# Residue replacements in a nanobody designed against HigB

The target is the mRNA interferase HigB from Cytophagales.

Target sequence: MNVISYATIREYYEAHATAKPYLIDWYKITRKAQWNSVQAIRQDFPKAEMVVDGKVVFNMKANDYRLVALVWFKAKRVYVLWIGTHAEYSKIEIKDL

Starting nanobody, numbered sequentially along the chain: EVQLLESGGGEVQPGGSLRLSCAASGFTVSSYDMSWYRQAPGKQREWVSTIATDGDTAYAESVKGRFTISRDNAKNTLYLQMSSLRAEDTAVYYCAREIGDDDDDDDLDKAGVWGQGTLVTVKP

Folding the sequences together gives this model.
């Protein structure tokens, strides 16, 4: 999958060092993945959840961090919309990302 | 040398329109996925829109129906047409060349190419 973008991930983990190994692992797996369905995503990330309009929530470090991405299966693209903690995730509206 | 230069930012009233431009040098814009991002003060930089090499477009939900991404291959320039502007659209807007498929998979220090940004302010 083409991940848009690594810079978004790097900005987050440079400010949040604890998240770094998990975000790098997510990027490496996702960049090499060939997802054509949510089921394919769940083979790589078993706790991933499809939420709304092609948006997928990835849970990291035992649910401490969440990454929200728009997954465009046809174009093989993944757009990183939001990264944050579980507590911050409870305060956002995913449909508005 | 690869460079991106944004322009067209400024102050507008709510409901107004602006067209942002991003002049590219050192590469061909149609050979890469090209994106717009924005960053409001104290907030995380957020994705706004992408135009893919095949011409397909994608938009963040917050801007769908109001913003249009395009490119002019003859001018080697990326555009963002913004309309129905709102106070929450106030941000520094950046254009970016996304990482291509032929890049080294193990190069974690590699980042896309970014411009310096252009400020858009929507005032009441």
């Amino acid at each position: 999958m083409n991940v848009i973008s690594y810079a978004t991930i790097r900005e987050y983990y440079e400010a949040h060092a604890t998240a770094k190994p998990y975000l790098i692992d997510w990027y490496k797996i996702t960049r090499k993945a060939q997802w054509n369905s949510v089921q394919a995503i769940r083979q790589d990330f078993p706790k991933a959840e499809m939420v709304v309009d092609g948006k997928v929530v990835f849970n990291m470090k035992a649910n401490d961090y969440r990454l929200v991405a728009l997954v465009w299966f046809k174009a093989k693209r993944v757009y990183v919309l939001w990264i944050g903690t579980h507590a911050e995730y409870s305060k956002i509206e995913i449909k508005d990302l | 040398e690869v460079q991106l230069l944004e322009s067209g930012g400024g102050e507008v009233q709510p409901g107004g329109s602006l067209r942002l431009s991003c002049a590219a040098s050192g590469f061909t814009v149609s050979s890469y996925d090209m994106s717009w991002y924005r960053q409001a003060p104290g907030k995380q930089r957020e994705w706004v829109s992408t135009i893919a090499t095949d011409g397909d477009t994608a938009y963040a939900e917050s801007v769908k129906g109001r913003f249009t991404i395009s490119r002019d291959n003859a001018k080697n320039t990326l555009y963002l047409q913004m309309s129905s502007l709102r106070a929450e659209d106030t941000a520094v807007y950046y254009c970016a060349r996304e990482i291509g498929d032929d890049d080294d998979d193990d190069d974690l220090d590699k980042a896309g190419v970014w411009g310096q940004g252009t400020l858009v302010t929507v005032k009441p």

All structures here, and the effect of every sequence change, come from computational prediction and are not measured.

## 1. Asp33→Glu, Asp56→Arg

In the starting nanobody, which is the first working design, Asp33 of CDR1 hydrogen-bonds to target Asn2 and forms a salt bridge with target Arg77. Asp56 of CDR2 rests against target Trp72.

The candidate comes out behind in the prediction and is dropped. It has no reliable placement on the target, so its contacts cannot be read. Glutamate keeps the charge at position 33 but may reach too far, although the charge reversal at 56 could also be responsible.

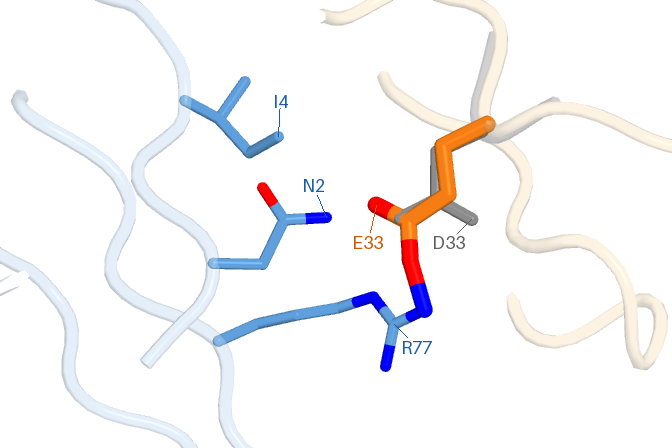
Asp33→Glu, with the old side chain in gray, the new one in orange, and target Asn2, Ile4 and Arg77 in blue. The close-ups each come from a single predicted structure, whose polar contacts are dashed; the text counts only contacts that most of the models share.

## 2. Asp33→Met, Glu98→Asp, Leu108→Val

Asp33, the partner of target Asn2 and Arg77, changes along with two CDR3 residues. Glu98 lies against target Ile4, while Leu108 makes a backbone hydrogen bond to target Tyr6 and nestles among target Tyr6, Tyr27 and Lys28.

Computed binding goes down, and the working design stays. The new complex is too uncertain to interpret. Methionine cannot form a salt bridge, and the two shorter side chains may fit more loosely, but these effects cannot be separated.

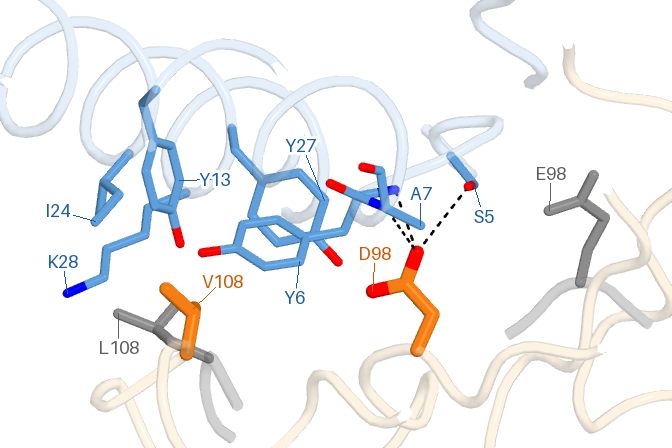
Leu108→Val and Glu98→Asp, with target residues including Ser5, Tyr6, Tyr27 and Lys28.

## 3. Thr57→Leu, Glu98→Lys, Lys110→Val

Thr57 in CDR2 grazes target Trp72. In CDR3, Glu98 sits against target Ile4 and Lys110 just reaches target Tyr6.

This combination is predicted to be severely damaging. No dependable binding geometry emerges. Reversing the charge at 98, the most closely engaged of the three positions, is a plausible cause.

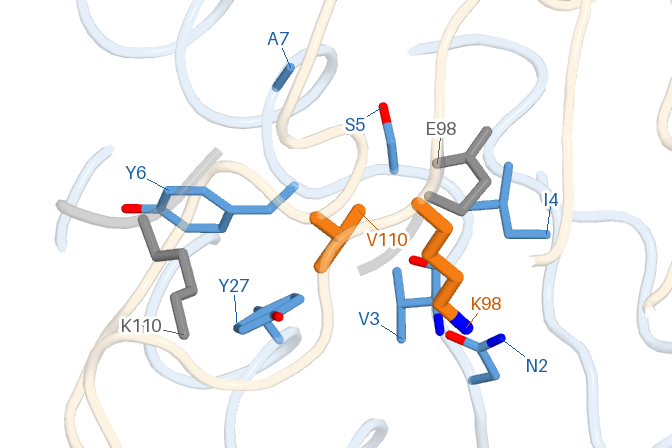
Lys110→Val and Glu98→Lys, overlaid on the working design's pose near target Ile4, Ser5 and Tyr6.

## 4. Gly100→Asn, Asp106→Asn, Leu108→Val

All three replacements fall in CDR3. Gly100 brushes target Arg31, Asp106 has no lasting contact, and Leu108 meets target Tyr6, Tyr27 and Lys28.

The set is predicted to be tolerated, with no gain, and is not carried forward. Asn100 and Asn106 behave like their predecessors. Val108 still meets target Tyr6 and Tyr27, but loses the backbone hydrogen bond and the contact with target Lys28. A smaller hydrophobic group against the tyrosines seems sufficient in this setting.

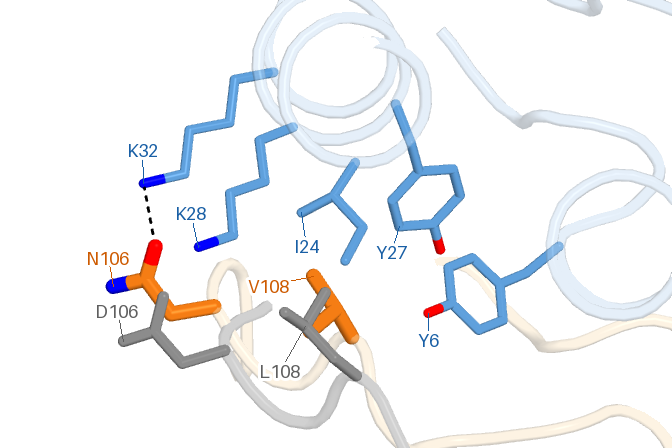
Leu108→Val and Asp106→Asn, with target Tyr6, Tyr27, Lys28 and Lys32.

## 5. Ile99→Leu, Leu108→Ile, Lys110→Gly

These CDR3 residues all meet target Tyr6: Ile99 and Leu108 closely, Lys110 only lightly. Leu108 also contacts target Tyr27 and Lys28.

The prediction puts this candidate behind the working design, and leaves its position on the target unresolved. Leucine and isoleucine differ only in branching, so the swaps may alter the fit around the tyrosine ring, but no contacts are available to confirm it.

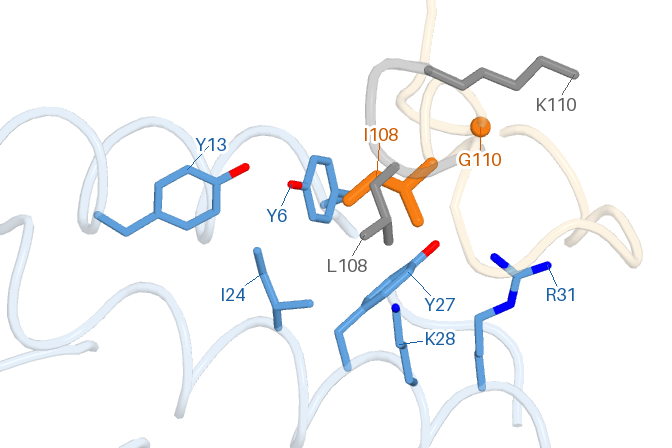
Leu108→Ile and Lys110→Gly, with target Tyr6, Tyr27, Lys28 and Arg31.

## 6. Tyr32→Ser, Asp33→Glu, Asp56→Tyr

Tyr32 in CDR1 makes no consistent contact. Its neighbor Asp33 engages target Asn2 and Arg77, and Asp56 leans on target Trp72.

The replacements are predicted to be damaging and are set aside. The modelled arrangement is unreliable. Glu33 is shared with candidate 1, which casts suspicion on the longer acid, though position 56 changes both times too.

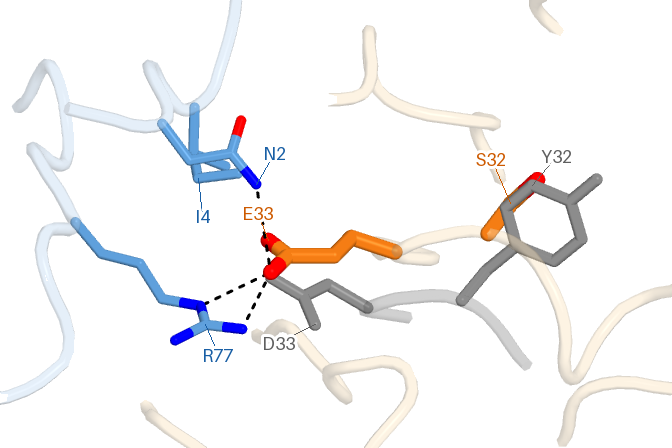
Asp33→Glu and Tyr32→Ser beside target Asn2, Ile4 and Arg77.

## 7. Ser35→Ala, Ala52→Ser

Ser35 in CDR1 has a glancing contact with target Ile4, as Ala52 in CDR2 does with target Arg77. One position gives up a hydroxyl and the other gains one.

Computed binding falls, and neither replacement is kept. The candidate settles into no clear orientation, and the faint original contacts do not explain the loss.

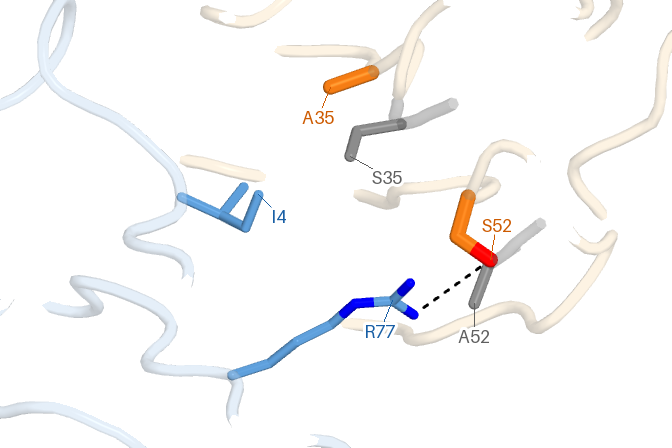
Ala52→Ser and Ser35→Ala, with target Ile4 and Arg77.

## 8. Asp33→Glu, Asp56→Arg, Leu108→Val

The replacements of candidate 1, at the contacts with target Asn2, Arg77 and Trp72, are joined by a shortening of Leu108, which lies on target Tyr6, Tyr27 and Lys28.

This candidate comes out far behind in the prediction, with no trustworthy contacts to inspect. The drop is larger than for candidate 1, suggesting that Val108, tolerated in candidate 4, may carry a cost when other parts of the interface are disturbed.

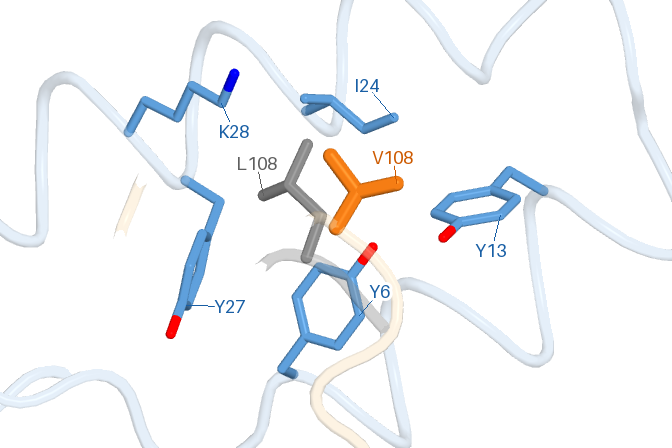
Leu108→Val among target Tyr6, Tyr13, Ile24, Tyr27 and Lys28.

## 9. Asp56→Phe, Thr57→Phe, Gly100→Tyr

Aromatic rings enter CDR2 and CDR3. Beforehand, Asp56 rests on target Trp72, Thr57 skims the same residue, and Gly100 lightly meets target Arg31.

Computed binding is essentially unchanged, so the working design stands. Phe56 lies against target Trp72 and Ala75, Phe57 remains marginal, and Tyr100 finds no steady partner. These positions probably sit at the rim, where large rings fit without adding much.

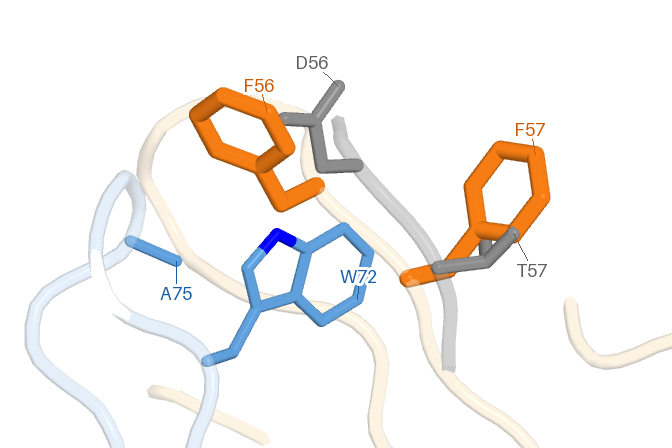
Asp56→Phe and Thr57→Phe near target Trp72 and Ala75.

## 10. Thr50→Ile, Thr53→Val, Asp105→Tyr

In CDR2, Thr50 sits against target Tyr79 and Thr53 just reaches target Arg77. Asp105 in CDR3 forms a salt bridge with target Arg31.

Computed binding goes down sharply, and the candidate is discarded. Its placement is uncertain. Tyrosine cannot keep the salt bridge and both threonine hydroxyls disappear, so the binder may have too few polar groups left facing the target's arginines. Crowding by Ile50 is another possibility.

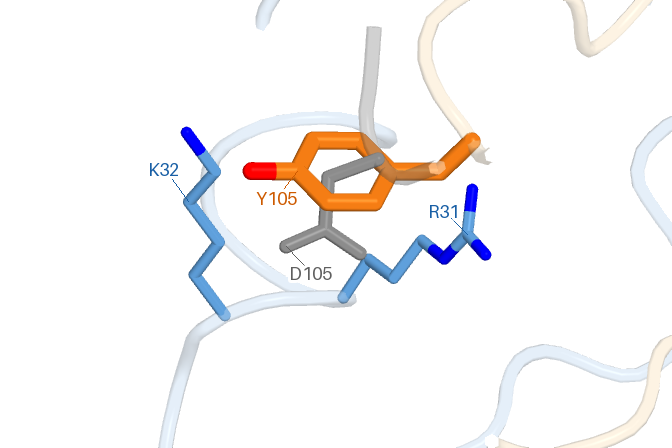
Asp105→Tyr, overlaid on the working design's pose beside target Arg31 and Lys32.

## 11. Ala52→Arg, Asp103→Ser, Ala111→Tyr

Ala52 lies at the edge of target Arg77. In CDR3, Asp103 has a backbone hydrogen bond with target Arg31, and Ala111 brushes target Arg10.

The trio is predicted to be strongly damaging and yields no well-defined complex. An arginine at 52 would bring bulk and positive charge next to target Arg77, a likely difficulty, although the other replacements may contribute.

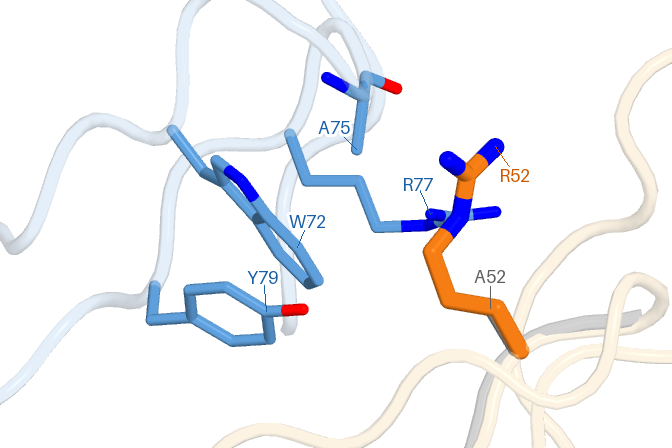
Ala52→Arg, superimposed on the working design's pose with target Trp72, Ala75, Arg77 and Tyr79.

## 12. Glu98→His, Asp109→Gly

Two CDR3 acids are replaced: Glu98, which contacts target Ile4, and Asp109, which grazes target Arg10.

The candidate falls well behind in the prediction and cannot be placed with confidence. Losing negative charge near a basic surface may matter. As in candidates 2 and 3, a change at 98 accompanies a decline without being tested alone.

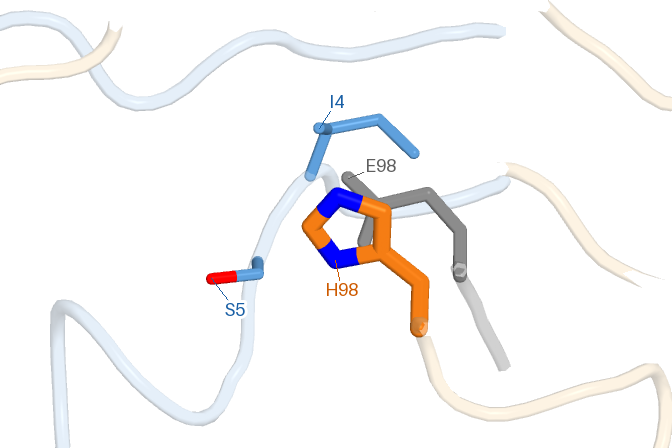
Glu98→His next to target Ile4 and Ser5.

## 13. Ala58→Pro, Ile99→Arg, Gly112→His

Ala58 in CDR2 lies against target Trp72 and Tyr79. In CDR3, Ile99 contacts target Tyr6, while Gly112 has no regular partner.

Together the replacements are predicted to be advantageous, and this candidate becomes the working design. Pro58 keeps both aromatic contacts. Arg99 hydrogen-bonds to target Tyr27, despite the nearby positive charge of target Arg31, and His112 settles against target Ala7. Binder Thr53 also gains a hydrogen bond to target Arg77. The added contacts, perhaps with stiffening from proline, could account for the gain, but no single replacement can be credited.

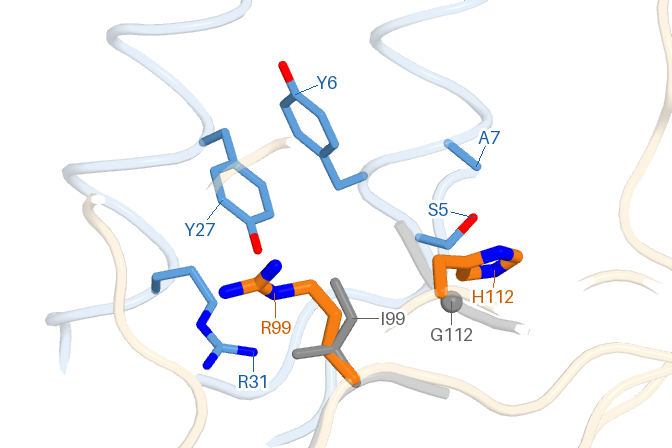
Ile99→Arg and Gly112→His, with target Tyr6, Ala7, Tyr27 and Arg31.

## 14. Tyr32→Ala, Asp101→Pro

Tyr32 in CDR1 has no stable contact with the target, and Asp101 in CDR3 only skims target Asn2 and Arg31.

Computed binding goes up, and both replacements enter the working design. Ala32 and Pro101 contact the target no more than the old residues do, but binder Arg99 gains a backbone hydrogen bond to target Asn2. The benefit may therefore be indirect, through the shape or rigidity of CDR3.

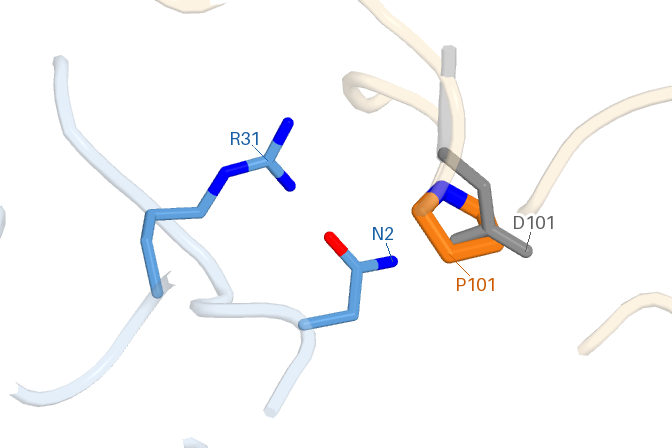
Asp101→Pro near target Asn2 and Arg31.

## 15. Asp56→Asn, Asp105→Glu

Asp56, against target Trp72, loses its charge. Asp105, salt-bridged to target Arg31, grows by one methylene.

The prediction is level with the working design, which is retained. Asn56 keeps the tryptophan contact, whereas Glu105 gives up the salt bridge and merely brushes target Lys32. That bridge appears dispensable, at least while an acid remains near this basic patch.

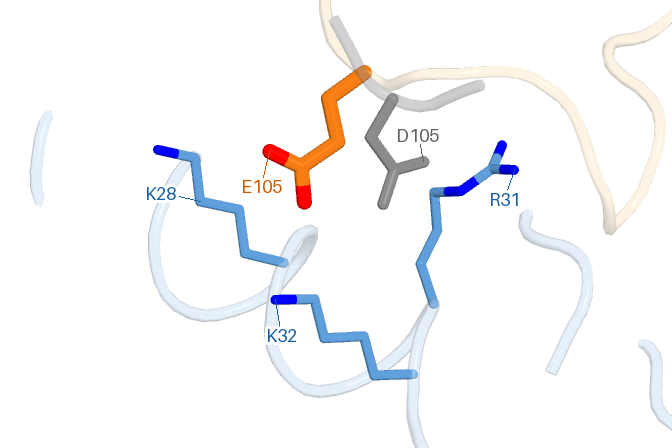
Asp105→Glu, with target Lys28, Arg31 and Lys32.

## 16. Asp56→Gly, Lys110→Gly, His112→Gly

Three side chains are removed. In the working design Asp56 leans on target Trp72, Lys110 has no persistent contact, and His112 lightly meets target Ser5 and Ala7.

The removals are predicted to be tolerated, with no net change, and are not adopted. Gly56 keeps a trace of the tryptophan contact, Gly110 makes a backbone hydrogen bond to target Arg10, and Gly112 loses touch. Elsewhere, binder Arg45 no longer packs against target Glu11, and binder Asp109 loses a salt bridge with target Arg10. Gains and losses may cancel.

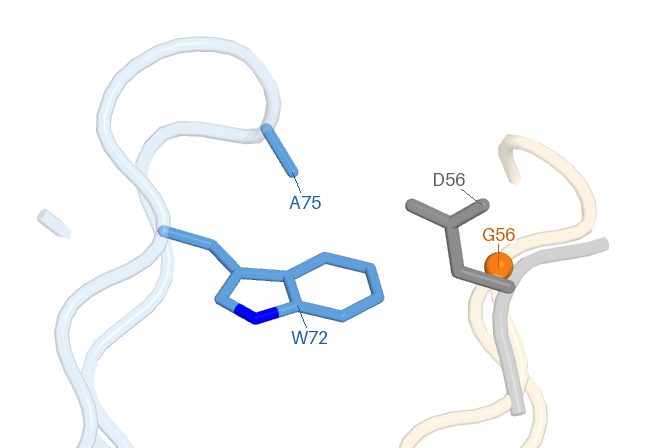
Asp56→Gly beside target Trp72 and Ala75.

## 17. Asp54→Gly, Arg99→Leu

Asp54 in CDR2 forms a salt bridge with target Arg77. Arg99 hydrogen-bonds to target Tyr27, has a backbone hydrogen bond with target Asn2, and sits close to target Arg31.

Computed binding holds steady, and the working design is unchanged. Gly54 makes no lasting contact, Leu99 only grazes target Asn2, Tyr6, Tyr27 and Arg31, and binder Arg45 loses its packing with target Glu11. Relief of the repulsion between arginines might offset the lost bonds, or those bonds may contribute little.

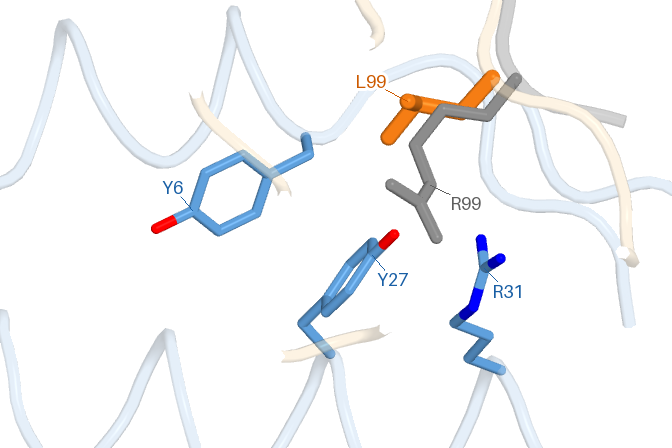
Arg99→Leu among target Tyr6, Tyr27 and Arg31.

## 18. Glu98→Leu, Asp105→Lys, His112→Leu

Within CDR3, Glu98 lies on target Ile4, Asp105 pairs with target Arg31, and His112 skims target Ser5 and Ala7.

A large drop in computed binding follows, and the candidate is set aside. Its bound arrangement is undetermined. Lys105 would face a positively charged patch, and Glu98 is again missing; either could plausibly destabilize the complex.

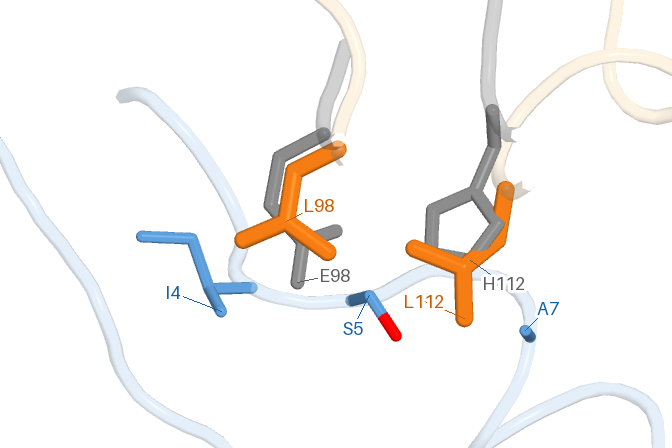
His112→Leu and Glu98→Leu, with target Ile4, Ser5 and Ala7.

## 19. Asp56→Gly, Lys110→Gly

Asp56 in CDR2 rests against target Trp72, and Lys110 in CDR3 has no steady partner. Both become glycine.

The candidate comes out ahead in the prediction and becomes the working design. Neither glycine contacts the target consistently, so contacts do not explain the gain; extra backbone freedom or the removal of a positive charge may help. The only difference from candidate 16 is that His112 is retained, which indicates that histidine serves better than glycine there in this background.

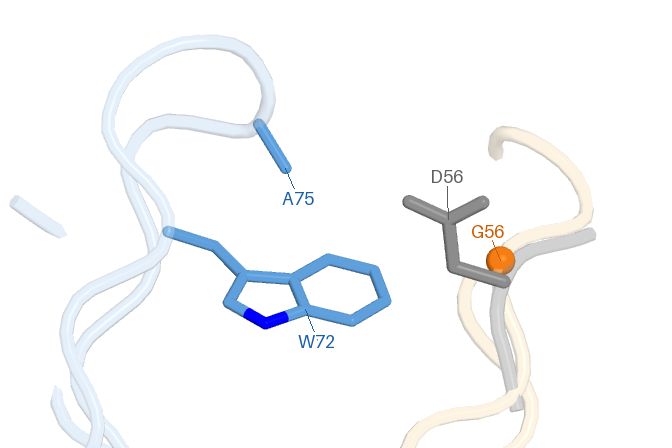
Asp56→Gly, with target Trp72 and Ala75.

## The resulting design

Candidate 19 is the best overall. It carries Tyr32→Ala, Asp56→Gly, Ala58→Pro, Ile99→Arg, Asp101→Pro, Lys110→Gly and Gly112→His. It comes out far ahead of the starting nanobody in the prediction, and its interface is modelled with moderate confidence.

Final sequence: EVQLLESGGGEVQPGGSLRLSCAASGFTVSSADMSWYRQAPGKQREWVSTIATDGGTPYAESVKGRFTISRDNAKNTLYLQMSSLRAEDTAVYYCARERGPDDDDDDLDGAHVWGQGTLVTVKP

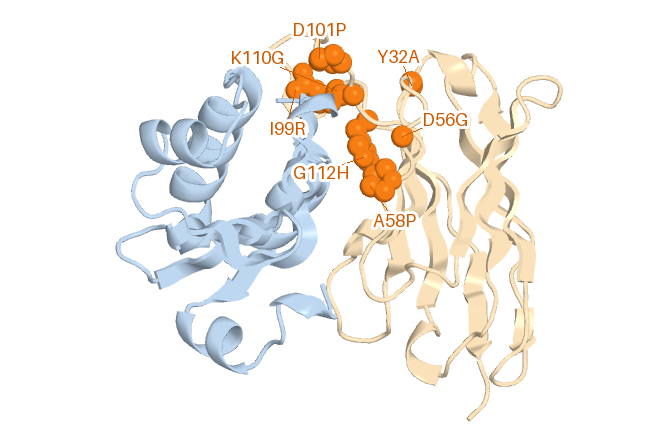
The whole final complex, with the target in pale blue, the binder in pale orange, and side chains that differ from the start as orange spheres.

## What the predictions favor against HigB

The predictions favor acidic and polar groups facing the target's arginines. Binder Asp33, Thr53 and Asp54 engage target Arg77, and binder Asp109 pairs with target Arg10. Target Arg31 is held by binder Asp105 and by backbone hydrogen bonds involving binder Gly100, Pro101 and Asp103. These contacts are not equally important: the salt bridges from positions 54 and 105 each disappear in a tolerated candidate.

The target's aromatic and nonpolar surfaces are matched by close packing. Binder Trp47, Thr50 and Pro58 cover the patch formed by target Trp72, Tyr79 and Leu81. Binder Glu98 lies on target Ile4, and a hydrophobic residue at 108, most safely leucine, meets target Tyr6 and Tyr27. Binder His112, the one retained replacement whose benefit is isolated, joins Trp114 against target Ala7. The framework adds polar contacts, from Tyr37 to target Ser5 and from Arg45 to target Glu11.

In the binder's loops, prolines at 58 and 101, arginine at 99 and glycines at 56 and 110 all belong to favored combinations, whereas aromatic bulk at 56, 57 and 100 brings no predicted gain.

The predictions argue most consistently against replacing binder Asp33 or Glu98. Every candidate that alters either comes out behind, even with the charge preserved, although other replacements are always present. More tentatively, they favor keeping alanine at 52 and avoiding positive charge at 52 and 105, opposite target Arg77 and Arg31.